Student: One serine in this site stands out, set in the motif typical of a serine hydrolase's catalytic residue. The target is a serine aminopeptidase S33 domain-containing protein from Listeriaceae, and the binder is a nanobody.

The target sequence is: MERVTFKNEAGLSLVGHFYAAPSKSIVIMTHGFLSNKSSSGRFDSFALKLQQNGYNVLTYDCGGYGESDDTAIHFDKQVTDLQAAKQFSQSLGMERFAYWGHSLGGRLSLACYQDDIDTMVLTGPVTGAIFYQHVDYFSQEQITQCECNGSMIFYVDDPWRSEIVLDKQMLTDFDTMDQQATLAGVHCPVLIIHGTKGALEQELAQITKQGLNLFPEGSKLIELDGADHGFMEQLDEIETLGLHWLHQQFALQ

The starting nanobody is: QVQLVESGGGLVQAGGSLRLSCAASGSIFRRYEIGWYRQAPGKQRDFLAVISNRGSTQYADSVKGRFTISRDNAKNTAYLQMNSLKVEDTAVYYCAAESGLPDGKYYWGQGTQVTVSS

Co-folded model of the target and the binder:
């Protein structure tokens, strides 16, 4: 594993971990909301396993997350970050691309589809609009700060930063997703893995099921009995399922 | 950074009832989904029940109808009411907090022993 840096469209320095393998095939892993390139250890495990099986892997911090330069986050900025991660992978000599996304990172993967993305593996993805009641997740002080100043501070337990700044737009980005428009643009097979436990994951799974016929032919939904949105008890199973999928849809040459 | 402390465990006869409490500190409690789990010696940890920040509940089939999860956000506490207890319910009971946000991090309590005698 090698620490790398690259610039996004806005000129921000993004930090990633590159897991080199002797192929020209890469899996780019995109973390979720309020997370980082480790994705609570999920991506550390998945990246190593994929590397050991001949896939290059890039994990990275979006702007405003982890070790990357500061910015107030919202969805459209993170779209440009994934685009920059792909361009950086091309500059490393990569010729074949797959996406791996968790939660919001799954939505980013879907939104960033291009004709040279061969497949995606998505865990607990946001695949359609979801409504958050802000008082359930943020203090009244944070909500007021956002209303008055256009952004709020969210405190995180991260080794590289204690704060993530949320743009006001981020609060509405979740409930404005157009599922049909997003999925109609995707033309590669997608593996979707959902858990069955916990209200968030059950809601995300139901949103995916409502739009399942919009996914490209060859796509597959797997529900992991007893898994919640974190999947922390199912990492080995996800690695096995993901590798099997990649061997079928993203075979090494 | 939420800290969780379970209480209310102990010895109870089969057919009896116990109410477990999970007290939270150190973070915004209403943000978390709260779950109850148990682990008997030499066994894997079993999921029992979860309650969302909005109050919706889900139960494992093994305890459905006997156990009831609830929460009181004003007191930063979740509860597990356990009725019709059986000897096989003997275990260490843990509460866990899951952020309900897409970081997937769990915070665990230290556990409380429940022993059901015949």
């Amino acid at each position: 594993m090698e620490r790398v840096t690259f610039k996004n469209e806005a000129g921000l320095s993004l930090v990633g971990h590159f897991y080199a393998a002797p192929s020209k095939s890469i899996v780019i892993m995109t973390h979720g909301f309020l997370s980082n390139k480790s994705s609570s250890g999920r991506f550390d495990s998945f990246a190593l396993k994929l590397q050991q099986n001949g896939y290059n892997v890039l994990t990275y911090d979006c702007g405003g997350y982890g070790e990357s330069d500061d910015t107030a986050i919202h969805f459209d900025k993170q779209v440009t970050d994934l685009q920059a991660a792909k361009q950086f992978s091309q500059s490393l000599g990569m010729e074949r691309f797959a996406y791996w996304g968790h939660s919001l990172g799954g939505r980013l993967s879907l939104a960033c589809y291009q004709d040279d993305i061969d497949t995606m593996v998505l865990t607990g993805p946001v695949t359609g609009a979801i409504f958050y009641q802000h008082v359930d997740y943020f203090s009244q002080e944070q909500i007021t700060q956002c209303e008055c100043n256009g952004s709020m501070i969210f405190y995180v337990d991260d080794p590289w930063r204690s704060e993530i700044v949320l743009d006001k737009q981020m609060l509405t980005d979740f409930d404005t997703m157009d599922q049909q428009a997003t999925l109609a643009g995707v033309h590669c097979p997608v593996l979707i893995i959902h858990g069955t436990k916990g209200a968030l994951e059950q809601e995300l799974a139901q949103i995916t099921k409502q739009g399942l016929n919009l996914f490209p032919e060859g796509s597959k939904l797997i529900e992991l009995d007893g898994a919640d949105h974190g999947f922390m008890e199912q990492l080995d199973e996800i690695e096995t399922l993901g590798l099997h999928w990649l061997h079928q849809q993203f075979a090494l040459q | 950074q939420v800290q969780l402390v379970e209480s209310g465990g102990g010895l109870v006869q089969a057919g009896g009832s116990l109410r477990l409490s999970c007290a939270a500190s150190g973070s915004i409690f209403r943000r978390y989904e709260i779950g109850w789990y148990r682990q008997a010696p030499g066994k894997q940890r079993d999921f029992l029940a979860v309650i969302s920040n909005r109050g919706s509940t889900q139960y494992a089939d093994s305890v459905k109808g006997r156990f009831t999860i609830s929460r009181d956000n004003a007191k930063n506490t979740a509860y597990l009411q356990m009725n019709s207890l059986k000897v096989e319910d003997t275990a260490v009971y843990y509460c866990a907090a899951e952020s309900g946000l897409p970081d997937g991090k769990y915070y665990w309590g230290q556990g409380t022993q429940v022993t059901v005698s015949s």

What surrounds that serine?

Tutor: Near the target's Ser103 lie the aromatic Phe33, Tyr137 and Phe154, and the site extends to a stretch from Lys197 to Gln202. Numbering runs sequentially along each chain, not by an antibody scheme. Every structure and every effect on binding here is a computational prediction, not a measurement.

Student: We compare each variant with the reference, the best design so far. Is S56D, in CDR2, bad news for binding?

Tutor: Neither good nor bad, by prediction. Ser56 only grazes the target's Ala199, and aspartate finds no stable partner. The binder's Glu98 gains a hydrogen bond to the target's Gly230 backbone, to no evident benefit. The reference stays.

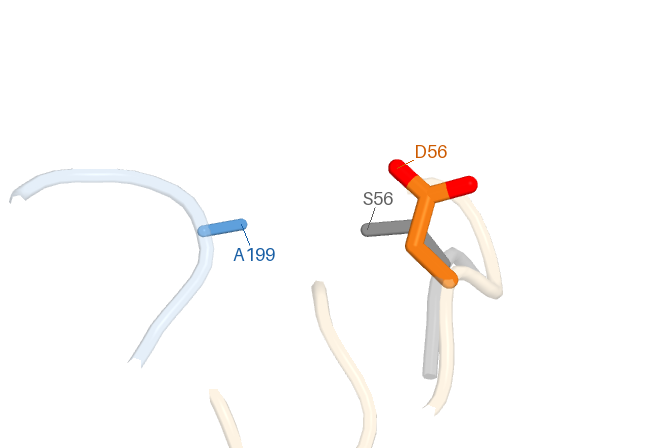
S56D near the target's Ala199, with the old side chain gray, the new one orange and target residues blue. Here and below, any dashes link polar atoms that lie close in one sampled model; the text follows the consensus of the predictions, so the two can differ.

Student: Does R31K, in CDR1, outperform the reference?

Tutor: No, it is predicted to underperform badly. Arg31 lies against the target's Tyr137 and Phe154, whereas the lysine variant has no reliable pose. Lysine keeps the charge, so arginine's flat guanidinium group, which suits aromatic rings, may be what matters.

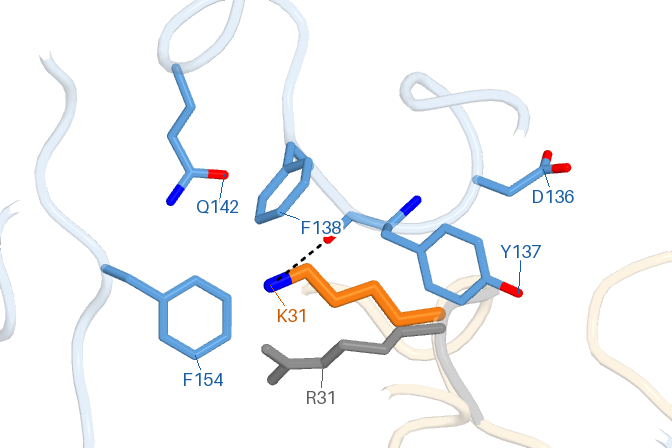
R31K with the target's Asp136, Tyr137, Phe138 and Phe154.

Student: I'm deciding whether to order S56K. Does it bind better or worse?

Tutor: Better; predicted binding improves. Where serine only brushes the target's Ala199, the longer lysine reaches the target's Gln202 and forms a hydrogen bond, so reach may help here. This variant becomes the reference.

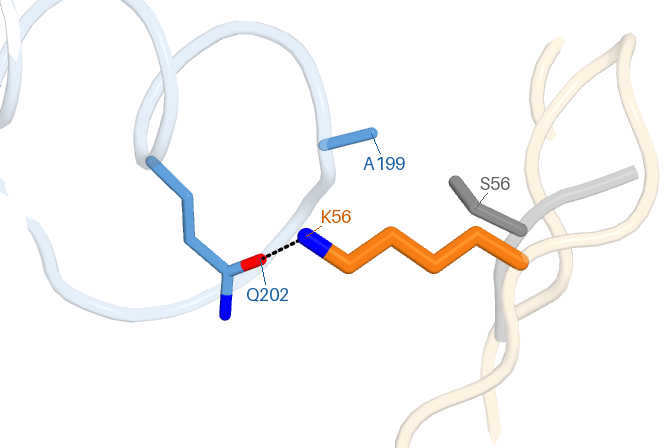
S56K with the target's Ala199 and Gln202.

Student: Does G104S, in CDR3, hurt binding?

Tutor: Yes, it is expected to. Gly104 sits lightly against the target's Arg42, His229 and Gly230. Serine hydrogen-bonds to the target's His102 and His229, and nearby packing grows, but the binder's Asp103 loses its backbone hydrogen bond to Arg42. A side chain here may distort the loop, so we keep glycine.

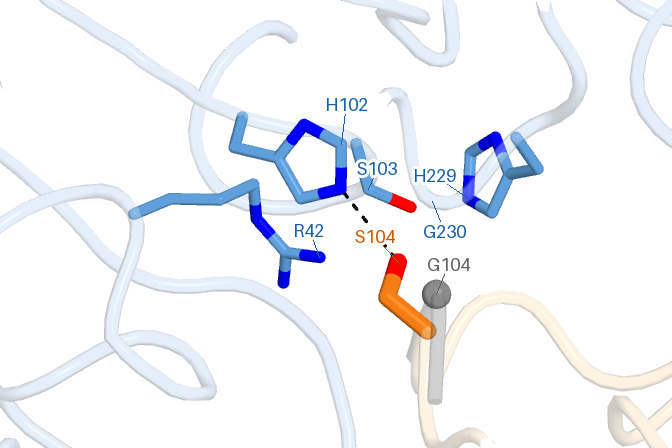
G104S with the target's Arg42, His102, His229 and Gly230.

Student: Does Y106L, also in CDR3, beat the reference?

Tutor: No, the two are predicted to perform alike. Tyr106 packs against the target's Asp228 and hydrogen-bonds to it, while leucine hardly reaches it. New contacts from the binder's Gly100 and Pro102 to the target's Tyr132 may compensate. Tyrosine stays.

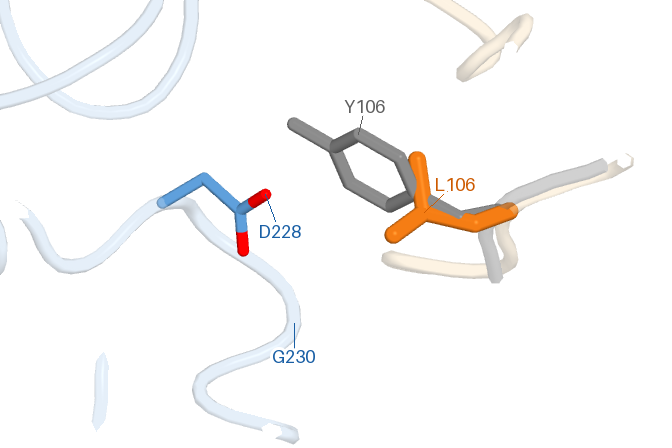
Y106L with the target's Asp228 and Gly230.

Student: If I order P102G, should I expect better or worse binding?

Tutor: Better, in the model. The binder's Pro102 only skims the target's Phe33, and glycine makes similarly light contact with Phe33, Ser103 and His229. The gains come from its CDR3 neighbours: Gly100 forms a backbone hydrogen bond to the target's Tyr132, Leu101 packs against Phe138, and Asp103 against Arg42. Removing proline's rigid ring probably lets the loop settle. This is the new reference.

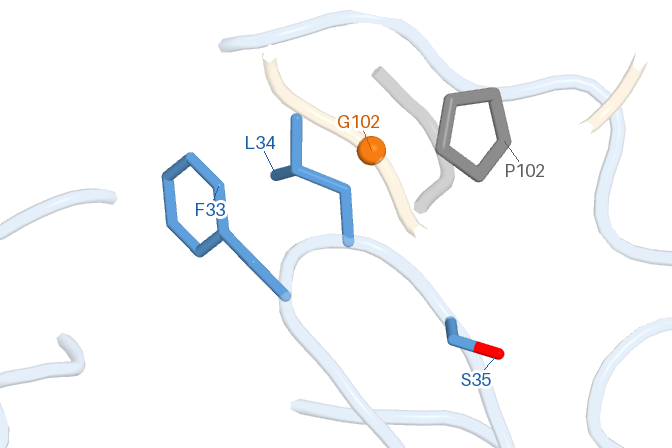
P102G with the target's Phe33, Leu34 and Ser35.

Student: Is D103Y, the next position along, bad news?

Tutor: Yes, predicted binding falls sharply. The binder's Asp103 forms a salt bridge with the target's Arg42, a hydrogen bond to Ser35, and backbone hydrogen bonds to Arg42 and His102. Tyrosine trades all that for packing against Leu34 and a backbone bond to Ser40, and the binder's Gly100 lets go of the target's Tyr132. This polar spot seems to need a compact acid, so aspartate stays.

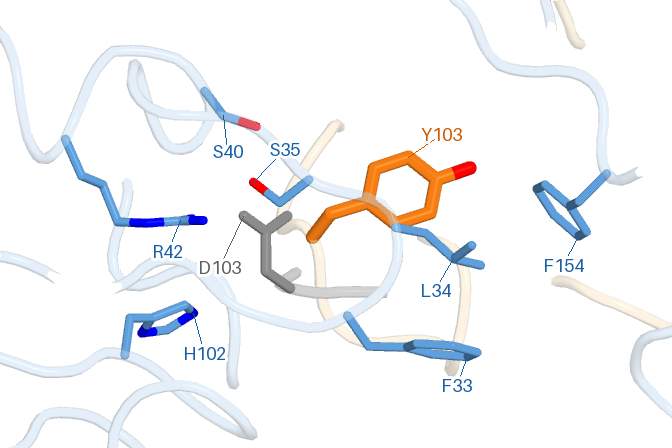
D103Y with the target's Leu34, Ser35, Ser40, Arg42 and His102.

Student: Back in CDR1, does R31Q outperform the reference?

Tutor: No, it underperforms in the prediction. Besides resting on the target's Tyr137 and Phe154, Arg31 now hydrogen-bonds to the backbone at Asp136 and Tyr137. Glutamine keeps Phe154 but turns to Tyr155, and the pose shifts. Contacts form elsewhere, but the binder's Ile28 and Arg30 lose their hold on the target's Val135, Phe138 and Ser139. Arginine appears to position this loop in a way neither replacement can, and we keep it.

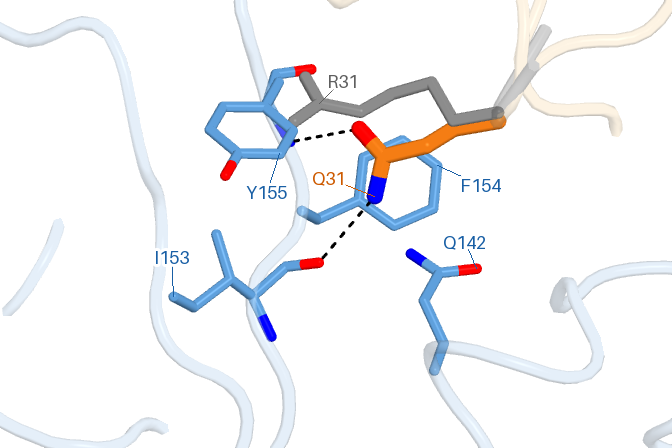
R31Q with the target's Phe154 and Tyr155, the old binder laid onto the new pose.

Student: Suppose I order G100T, in CDR3. Does it bind better or worse?

Tutor: Better; computed binding improves. Threonine keeps glycine's backbone hydrogen bond to the target's Tyr132, adds a hydrogen bond to Tyr137 and packs against Leu200. Its hydroxyl and methyl groups plausibly suit these polar and greasy neighbours. The binder's Arg30 also gains a salt bridge with the target's Asp136, while losing a bond to the Phe138 backbone. This variant becomes the reference.

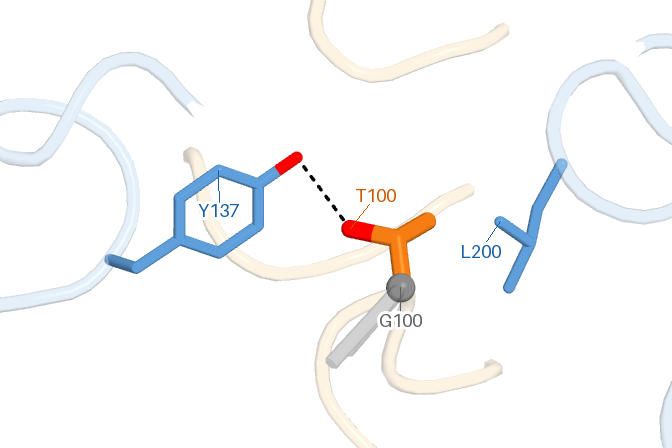
G100T with the target's Tyr137 and Leu200.

Student: Is reversing the charge with K56E bad for binding?

Tutor: No, the predicted effect is neutral, and lysine stays. Glutamate loses the hydrogen bond to the target's Gln202 and just grazes Ala199. So neither that bond nor the positive charge looks essential. Length may count, but the contacts don't fully explain this position.

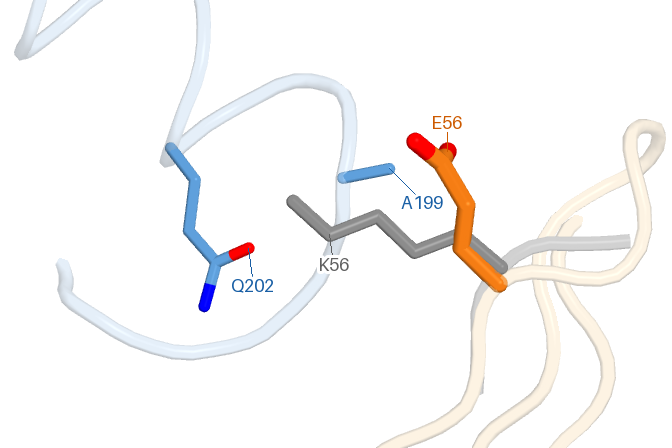
K56E with the target's Ala199 and Gln202.

Student: Does S52Y, in CDR2, do better than the reference?

Tutor: No, it is predicted to do far worse. Ser52 scarcely meets the target's Ala199. Tyrosine packs against Gly198 and Ala199 and hydrogen-bonds to Gln202 and the Gly198 backbone. However, the binder's Lys56 loses Gln202, and its Gln58 loses Lys197 and Gly198. The ring seems to crowd out its neighbours, so serine stays.

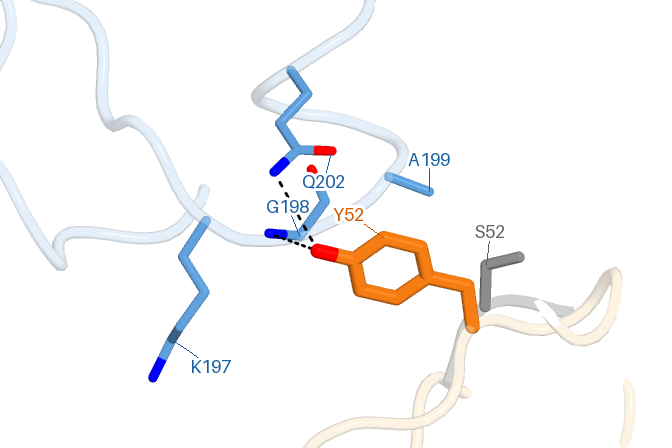
S52Y with the target's Lys197, Gly198, Ala199 and Gln202.

Student: And if I order Q58Y, in the same loop, is binding better or worse?

Tutor: Worse; predicted binding drops steeply. Gln58 lies against the target's Lys197 and hydrogen-bonds to Gln202 and the Gly198 backbone. Tyrosine holds no lasting contact, and the binder's Glu33 loses its bond to the target's Leu200 backbone. A slim amide that both donates and accepts hydrogen bonds probably fits where a ring cannot. We keep glutamine.

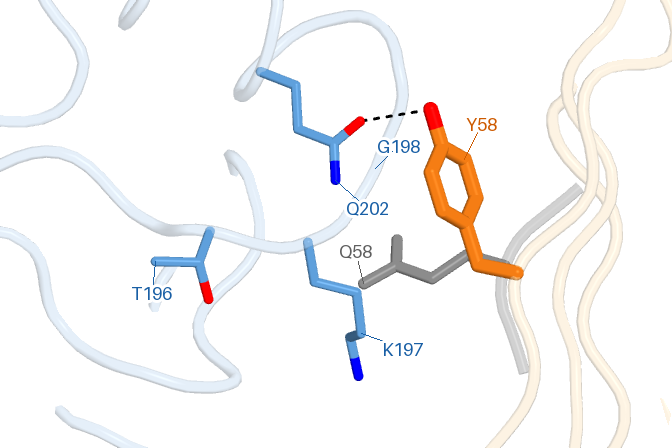
Q58Y with the target's Lys197, Gly198 and Gln202.

Student: Is L101I, in CDR3, bad news?

Tutor: Neither good nor bad, as modelled. Leucine and isoleucine both nestle among the target's Phe33, Leu34, Tyr137, Phe138 and Phe154, so this hydrophobic pocket seems to accept either branching pattern. The binder's Gln1 loses contact with the target's Asp157 at no clear cost. Leucine stays.

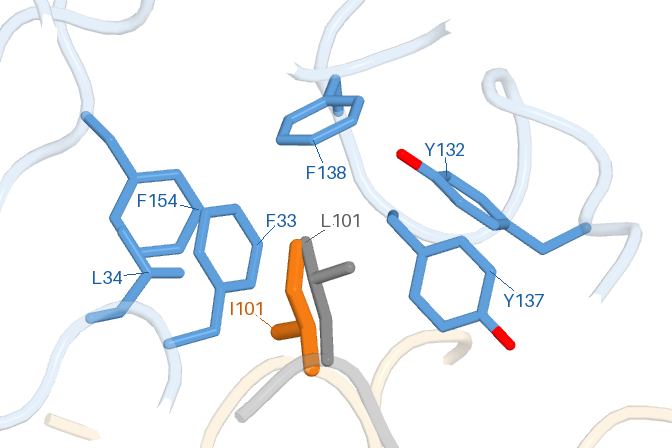
L101I with the target's Phe33, Leu34, Tyr137, Phe138 and Phe154.

Student: Does L101N outperform the reference?

Tutor: No, it is predicted to underperform by a wide margin. Asparagine is close to leucine in size but polar, and it gives up most of the pocket, packing only against the target's Tyr132 and Tyr137. The binder's Glu98 also loses contacts with the target's Asp228 and His229, and its Thr100 with Leu200. An amide likely pays too much to leave water for such greasy surroundings.

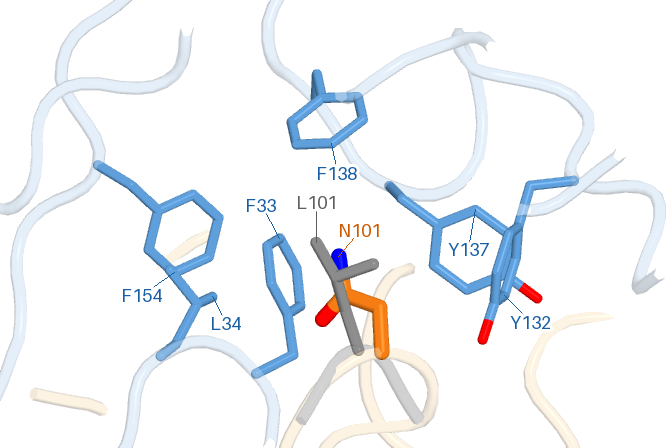
L101N with the target's Phe33, Leu34, Tyr132, Tyr137, Phe138 and Phe154.

Student: Which design is best overall?

Tutor: The one carrying S56K, P102G and G100T. Its interface is confidently modelled, and it is predicted to bind far better than the starting nanobody.

Its sequence is: QVQLVESGGGLVQAGGSLRLSCAASGSIFRRYEIGWYRQAPGKQRDFLAVISNRGKTQYADSVKGRFTISRDNAKNTAYLQMNSLKVEDTAVYYCAAESTLGDGKYYWGQGTQVTVSS

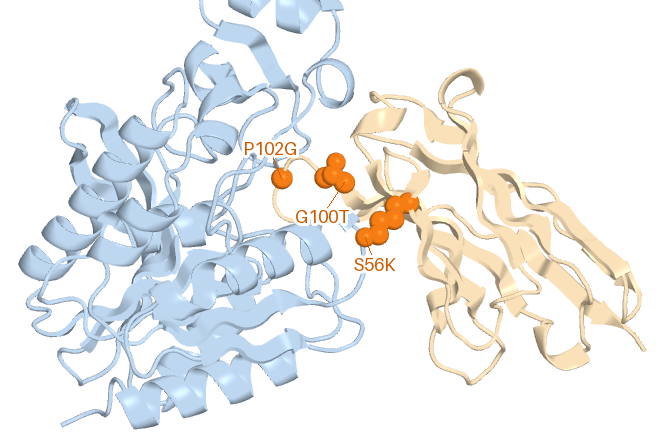
The final complex, with the target pale blue, the binder pale orange and the side chains that differ from the start as orange spheres.

Student: What does this target want from a binder?

Tutor: The predictions favor a CDR3 with leucine or isoleucine at 101, filling the target's aromatic pocket, and aspartate at 103, pairing with the target's Arg42. Around them, they favor threonine at 100 against the target's Tyr137 and Leu200, and glycines at 102 and 104. CDR1 does best with arginine at 31, lying on the target's Tyr137 and Phe154. In CDR2, glutamine at 58 and a small serine at 52 suit the stretch from Lys197 to Gln202. Binder positions 56 and 106 are more forgiving: lysine or glutamate serves at the first, tyrosine or leucine at the second.

The predictions argue against a polar residue at 101, lysine or glutamine at 31, and bulky rings at 52, 58 or 103. They also warn against adding a hydrogen bond at the expense of those that neighbouring residues already make.